User: The target is an HNH endonuclease family protein from Nocardia: MTWLQRGGTGVEVDAECRPAAGSWYSAYDEQTVAEPADVDIDHVVALAEAWRSGPANGPEQREQFANDVNSPLLIAVTASSNRSKSDRDPVDWLPPSSGYWCTYAQMWVAVKSTWSLTLQQAEQDKLAQLLQG

The starting binder is a nanobody: QVQLVESGGGLVQAGGTLKLSCAASGSISNVLSLAWYRQAPGKQRELVASIFPLNIIYYADSVKGRFTISKDNAENTLYLRMNSLKPEDTAVYYCKATLYRHGRPEHYWGQGTQVTVSS

The predicted pose of the binder on its target:
């Protein structure tokens, strides 16, 4: 089952076993969408941010990071929220839904802890604020 | 399946010290937070202390400076050291873990351990 199938409900597949219909809730903007084309699988910490934040051990570590489907790294969200987020950190971008900010901060620090990535001071201050509330 | 079991509660005189433990069994991965909550009779459950990844720690104002949250990853155990205990600290203390599973945060609670502080 693909990540998109795991992230949605009532997912129907086409003849090539690709998602063709379903229901996906995006915690970033509190939207529910029915079309697979309107859903992205977001890296909570974007690949570009991860590369800026830590010593890369080369192509193998980057591939492992990009493909880690079992951590808080990946989330199904609307394509519009994902495009708005781009590769930005919590200082420069937060999900439109403020009710999700504490969870988002927890996922961010969990990913950076798991992969031994660094925090800039402004990033650390913002995350501490979000985790309180 | 994750199970949390608290221990270390009991009866103690005001000004005393207790150390609570929360032993986790099962697969503990993708931890978003670990926390202690407490609930006094007739009151709602309240957050006491949290530990987030990168060792980011929060304490409620009522316990700050007296309580210390910590964890031992090798033992899969969360601790709460409680110093300078007061009768108003009397409550059932609960351990909570939040893990990222199945594409979402999932919350796990222990059964609680009673702390009673006598004057």
């Amino acid at each position: 089952m693909t990540w998109l199938q795991r992230g949605g409900t009532g997912v129907e597949v086409d003849a090539e076993c690709r998602p063709a219909a379903g229901s996906w809730y995006s915690a970033y903007d509190e939207q529910t969408v029915a079309e697979p084309a309107d859903v992205d699988i977001d890296h909570v910490v974007a690949l570009a941010e991860a590369w800026r934040s830590g010593p890369a051990n080369g192509p193998e570590q980057r591939e492992q990071f990009a493909n880690d489907v079992n951590s808080p790294l990946l989330i199904a969200v609307t394509a519009s929220s994902n495009r708005s987020k781009s590769d930005r950190d919590p200082v420069d971008w937060l999900p439109p839904s403020s009710g999700y900010w504490c969870t988002y901060a927890q996922m961010w620090v969990a990913v950076k802890s798991t992969w031994s990535l660094t925090l800039q001071q402004a990033e650390q201050d913002k995350l501490a604020q979000l985790l309180q509330g | 399946q994750v199970q949390l079991v608290e221990s270390g509660g009991g009866l103690v005189q005001a000004g005393g010290t207790l150390k609570l433990s929360c032993a986790a069994s099962g697969s503990i991965s993708n931890v978003l937070s670990l926390a202690w909550y407490r609930q006094a009779p007739g009151k709602q459950r309240e957050l006491v202390a949290s530990i987030f990844p990168l060792n980011i720690i929060y304490y409620a104002d009522s316990v700050k400076g007296r309580f210390t949250i910590s964890k031992d990853n090798a033992e899969n155990t969360l601790y709460l050291r409680m110093n300078s205990l007061k009768p108003e600290d009397t409550a059932v203390y609960y351990c909570k873990a939040t893990l990222y599973r199945h594409g979402r945060p999932e919350h796990y609670w222990g059964q609680g351990t009673q702390v009673t502080v006598s004057s």

Where do they meet?

Advisor: The modelled site spans the target's helical residues around Q106–S113 and Q124–Q132, plus loop residues V69–P72, L117 and L119. Numbering is sequential along each chain, with no antibody scheme. Every structure and outcome here is computed rather than measured.

User: Binder N30 hydrogen-bonds to the target's N70 backbone and touches S71 and P72, while binder I56 rests on target L131. If I introduce N30G/I56P, does predicted binding go down?

Advisor: Yes, it drops sharply, and no reliable pose emerges. Glycine may loosen CDR1 or proline may distort CDR2, but their effects can't be separated.

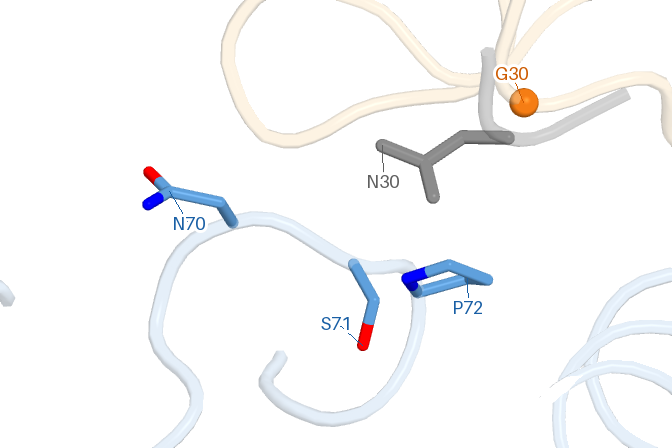
N30G is shown near target N70, S71 and P72, with the old side chain gray, the new residue orange and the target's residues blue. Here and below, any dashes link polar atoms that lie close in one sampled model; a bond that most other predictions lack is treated as absent in the text.

User: Binder L54 touches target S113 and L119. Binder Y100 meets target S71, P72 and M107 and hydrogen-bonds to the L74 backbone. What's the predicted effect of L54F/Y100W?

Advisor: Positive, making this the best design so far. F54 adds target V109 and K112. W100 adds target I75 and moves its hydrogen bond to the S71 backbone. Binder P53 and I56 also gain target S113 and A128, respectively. Larger aromatics probably cover this surface better, though neither substitution earns the credit alone.

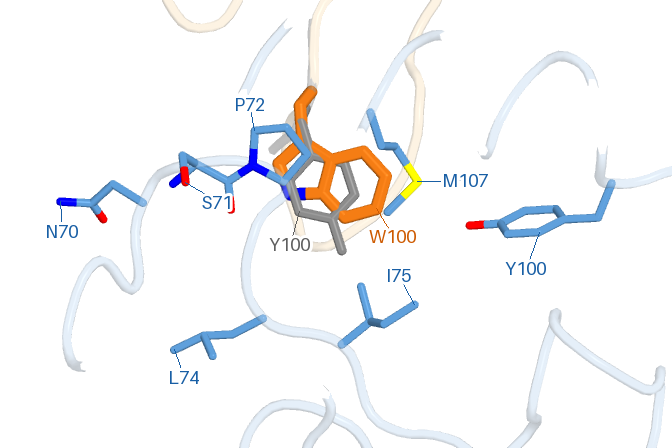
Binder Y100W is shown near target S71, P72, L74, I75 and M107.

User: In that design, binder P105 leans on target T103. Does the P105S mutant show enhanced predicted affinity?

Advisor: No, comparable, so proline stays. Serine only grazes T103, suggesting that this contact matters little.

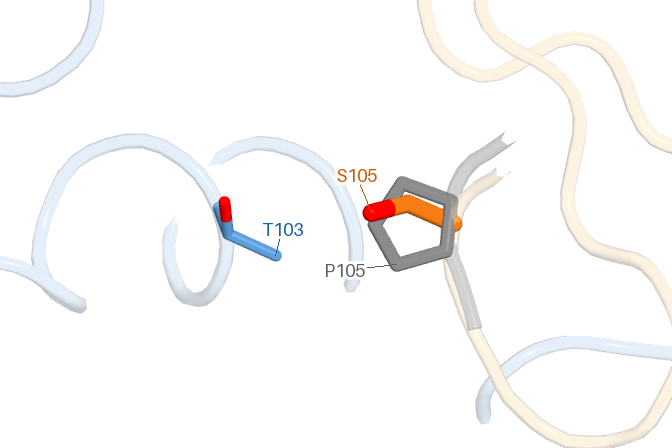
P105S is shown beside target T103.

User: Binder V31 just brushes target A110. How does V31A stack up against the best design so far?

Advisor: Roughly level in predicted binding, and it isn't kept. Alanine makes no lasting contact, binder N30 loses its hydrogen bond, and P105 slips off target T103. These interactions seem dispensable.

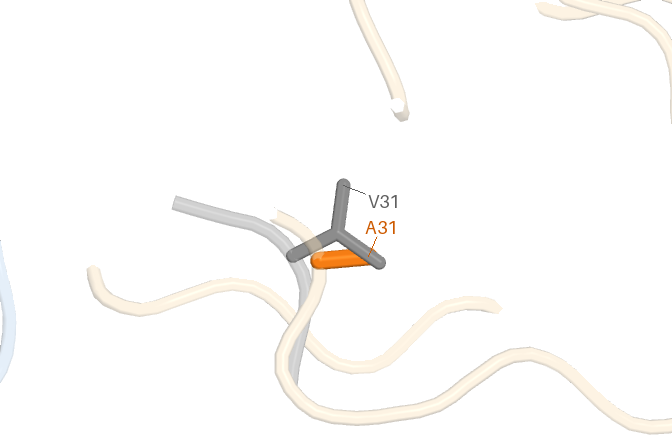
V31A is shown with no target residue close enough to draw.

User: Binder I56 touches target A128 and L131, while W100 meets target S71, P72, I75 and M107. With I56P/W100F, does predicted binding fall?

Advisor: Yes, steeply, with no dependable pose. Both mutants containing I56P behave this way, casting suspicion on proline, though phenylalanine also lacks tryptophan's size and hydrogen-bond donor.

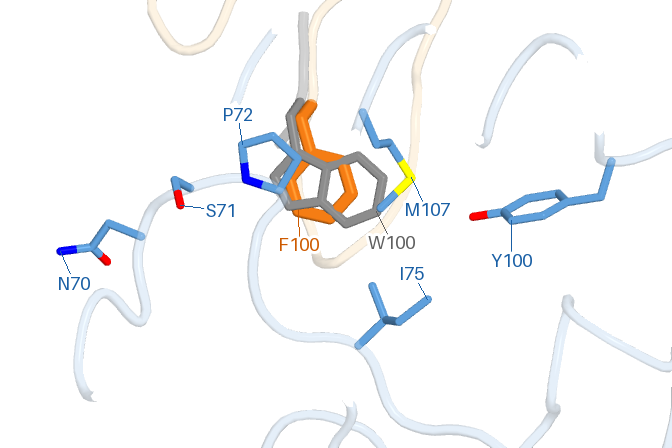
W100F is shown near target S71, P72, I75 and M107.

User: What does I56V, at that same contact with target A128 and L131, do to predicted binding?

Advisor: The effect is negative. Valine keeps L131 but loses A128, and binder P53 loses target S113. Isoleucine's extra carbon probably helps it span neighbouring turns of the helix.

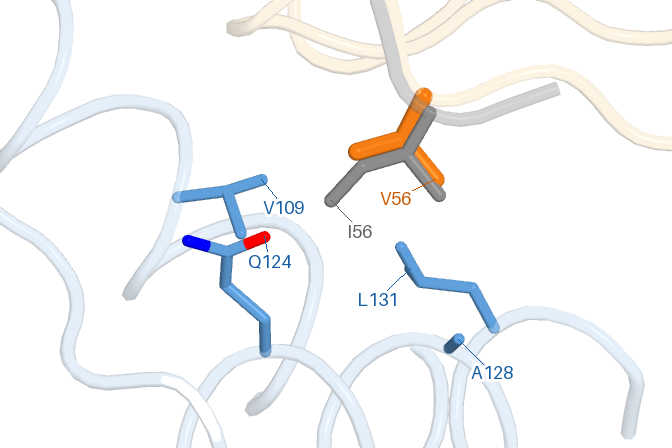
I56V is shown near target V109, Q124, A128 and L131.

User: Back at binder P105, against target T103, does P105L enhance predicted affinity?

Advisor: No, it's diminished. Leucine hardly reaches T103, and although binder L32 gains target A110, N30 loses its hydrogen bond. V31A loses that bond harmlessly and serine is tolerated here, so leucine's bulk may be the problem.

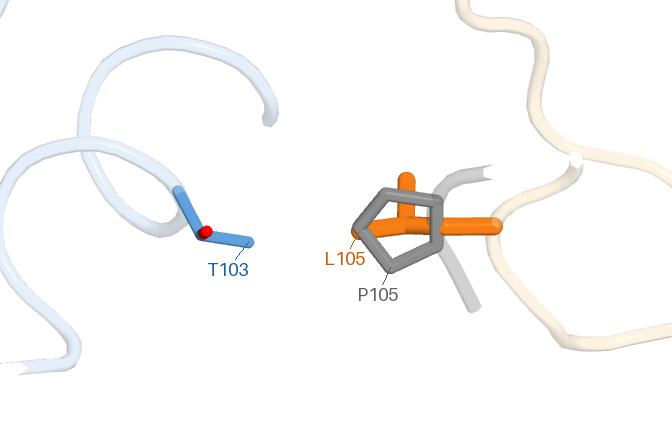
P105L is shown beside target T103.

User: Binder I57 has no consistent target contact. How does I57T compare with the best design so far?

Advisor: Ahead of it in predicted binding, so T57 is carried forward. Threonine makes no consistent contact either, and binder P105 eases off target T103. The contacts don't explain the gain.

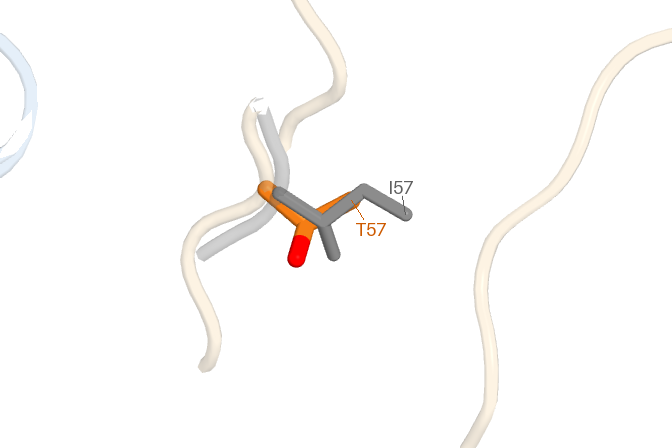
I57T is shown with no target residue close enough to draw.

User: Binder F52 lies against target Q106 and L131. If I introduce F52Y, does predicted binding go down?

Advisor: No, it holds steady, and F52 stays. Tyrosine touches the same pair, so the ring probably does the work and the hydroxyl adds little.

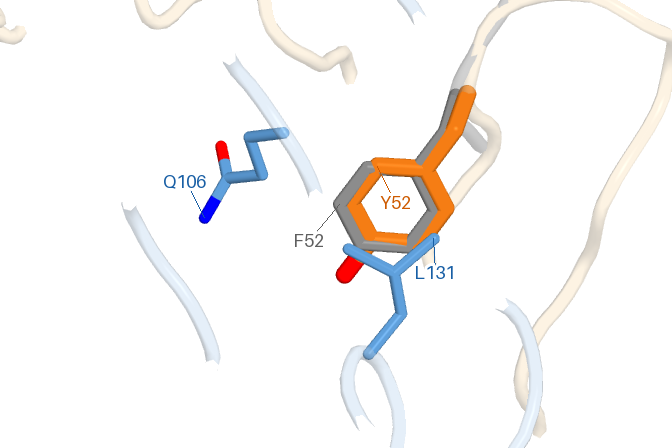
F52Y is shown with target Q106 and L131.

User: Binder W100 still hydrogen-bonds to target S71 and touches P72, I75 and M107, while P105 skims target T103. What's the predicted effect of W100Y/P105V?

Advisor: Negative, and strongly so. Tyrosine bonds to the target's L74 backbone and contacts only L74 and M107, while valine still skims T103. Losing target S71, P72 and I75 plausibly hurts, but valine may contribute.

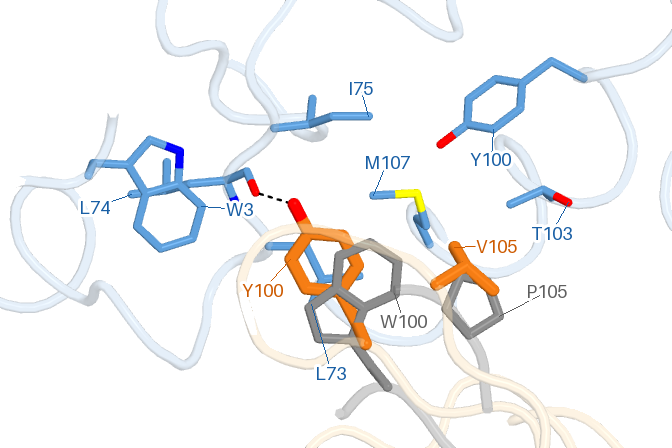
W100Y/P105V is shown near target L74, I75, T103 and M107.

User: Binder R101 makes no stable contact with the target. Does R101Y show enhanced predicted affinity?

Advisor: No, diminished. Tyrosine finds no stable partner either, so the contacts leave this unexplained.

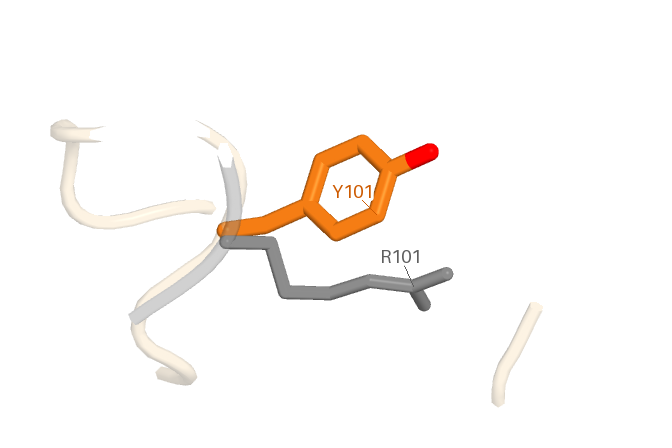
R101Y is shown with no target residue close enough to draw.

User: Starting again from binder W100 on the target's S71, P72, I75 and M107, and P105 near target T103, how does W100Y/P105T stack up?

Advisor: Behind the best design so far in predicted binding. Tyrosine retains just P72 and M107, without a hydrogen bond, and threonine scarcely meets T103. Tryptophan again looks the better fit, though its effect isn't isolated.

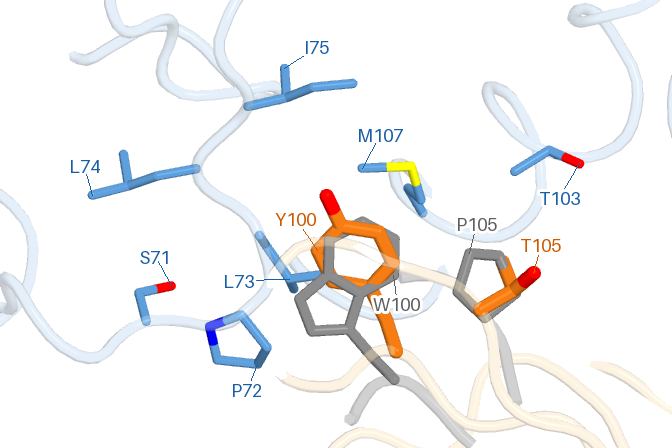
W100Y/P105T is shown near target S71, P72, I75, T103 and M107.

User: Binder P53 nestles against target V109, A110 and S113. Does P53E lower predicted binding?

Advisor: Yes, drastically, leaving no trustworthy pose. A charged glutamate probably suits this largely nonpolar patch poorly, and CDR2 may also miss proline's rigidity.

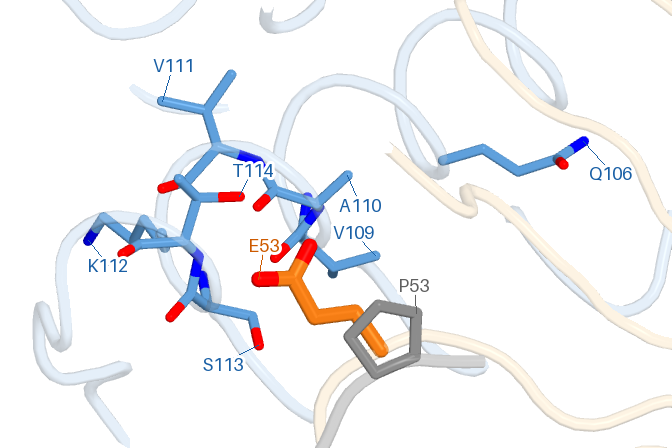
P53E is laid onto the earlier design's pose, near target V109, A110 and S113.

User: Binder L32 touches target P72 and Q106. What's the effect of L32T on predicted binding?

Advisor: Positive, and it's kept. The pose shifts, placing T32 and W100 against target A110. Binder F54 gains a backbone hydrogen bond to target Q124, and binder H102 pairs backbones with target N70. Meanwhile, binder N30, S33 and W100 lose their hydrogen bonds to target N70, Q106 and S71, respectively. The smaller side chain may let the nanobody settle into a better fit.

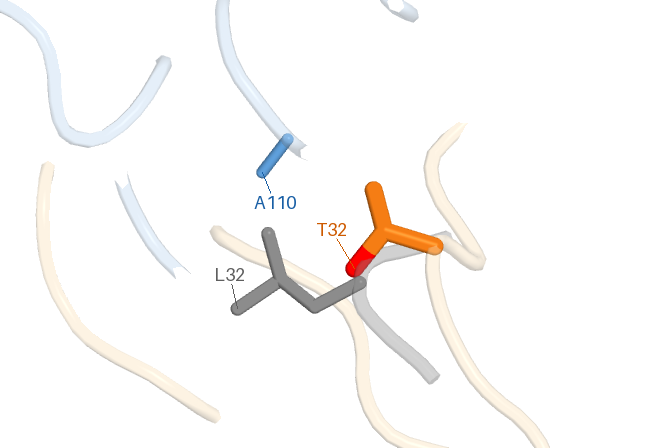
L32T is shown beside target A110, with the old binder laid onto the new pose.

User: Binder N30 now lacks a regular partner, while F54 touches target V109, K112, S113 and L119 and bonds to Q124. Does N30Y/F54H enhance predicted affinity?

Advisor: No, it's greatly diminished. Y30 finds no partner, and in a shifted pose H54 bonds to the target's S113 backbone and touches T114. Binder L47 gains target L131, and F52 gains target V109 and A110, but binder T32, P53 and I56 lose target A110, V109 and A128, respectively. The more polar histidine probably can't hold phenylalanine's place, though Y30 may share the blame.

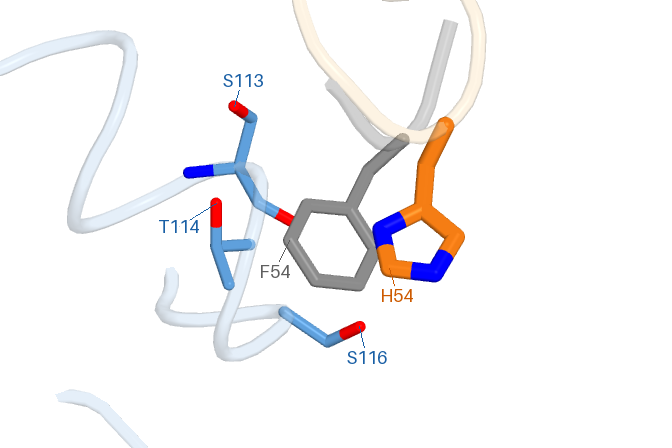
F54H is shown near target S113, T114 and S116, with the old binder laid onto the new pose.

User: Which design is best overall?

Advisor: The one carrying L32T/L54F/I57T/Y100W: QVQLVESGGGLVQAGGTLKLSCAASGSISNVTSLAWYRQAPGKQRELVASIFPFNITYYADSVKGRFTISKDNAENTLYLRMNSLKPEDTAVYYCKATLWRHGRPEHYWGQGTQVTVSS

Its predicted binding is far better than the starting nanobody's, with moderate confidence in the modelled interface.

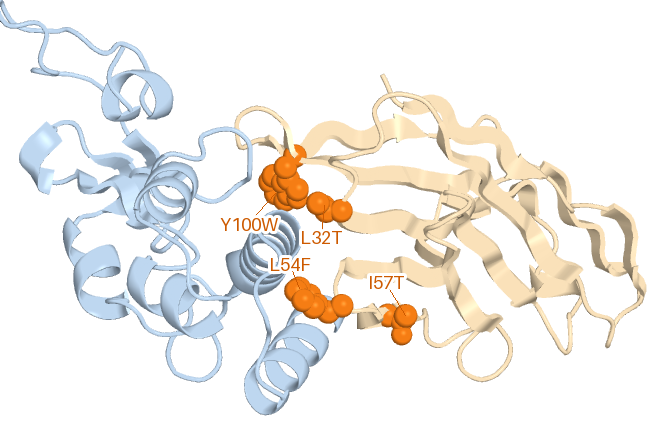
The final complex is shown with the target pale blue, the binder pale orange and side chains that differ from the start as orange spheres.

User: So what does this target want from a binder?

Advisor: The predictions favor a hydrophobic CDR2 against the helices. That means phenylalanine or tyrosine at 52 for target Q106 and L131, proline at 53 for target V109 and S113, phenylalanine at 54 reaching target V109, K112 and L119, and isoleucine at 56 spanning target Q124, A128 and L131.

They also favor tryptophan at 100 over target S71, P72, M107 and A110, although the evidence at 54 and 100 comes from paired substitutions. Threonine is preferred at 32, beside target A110, and at 57. In the final model, backbone hydrogen bonds join binder T57 to target Q132, and binder H102 and G103 to the target's V69–N70 loop.

They argue against glutamate at 53, valine at 56, tyrosine at 101 and leucine at 105, and less certainly against histidine at 54, proline at 56 and smaller rings at 100.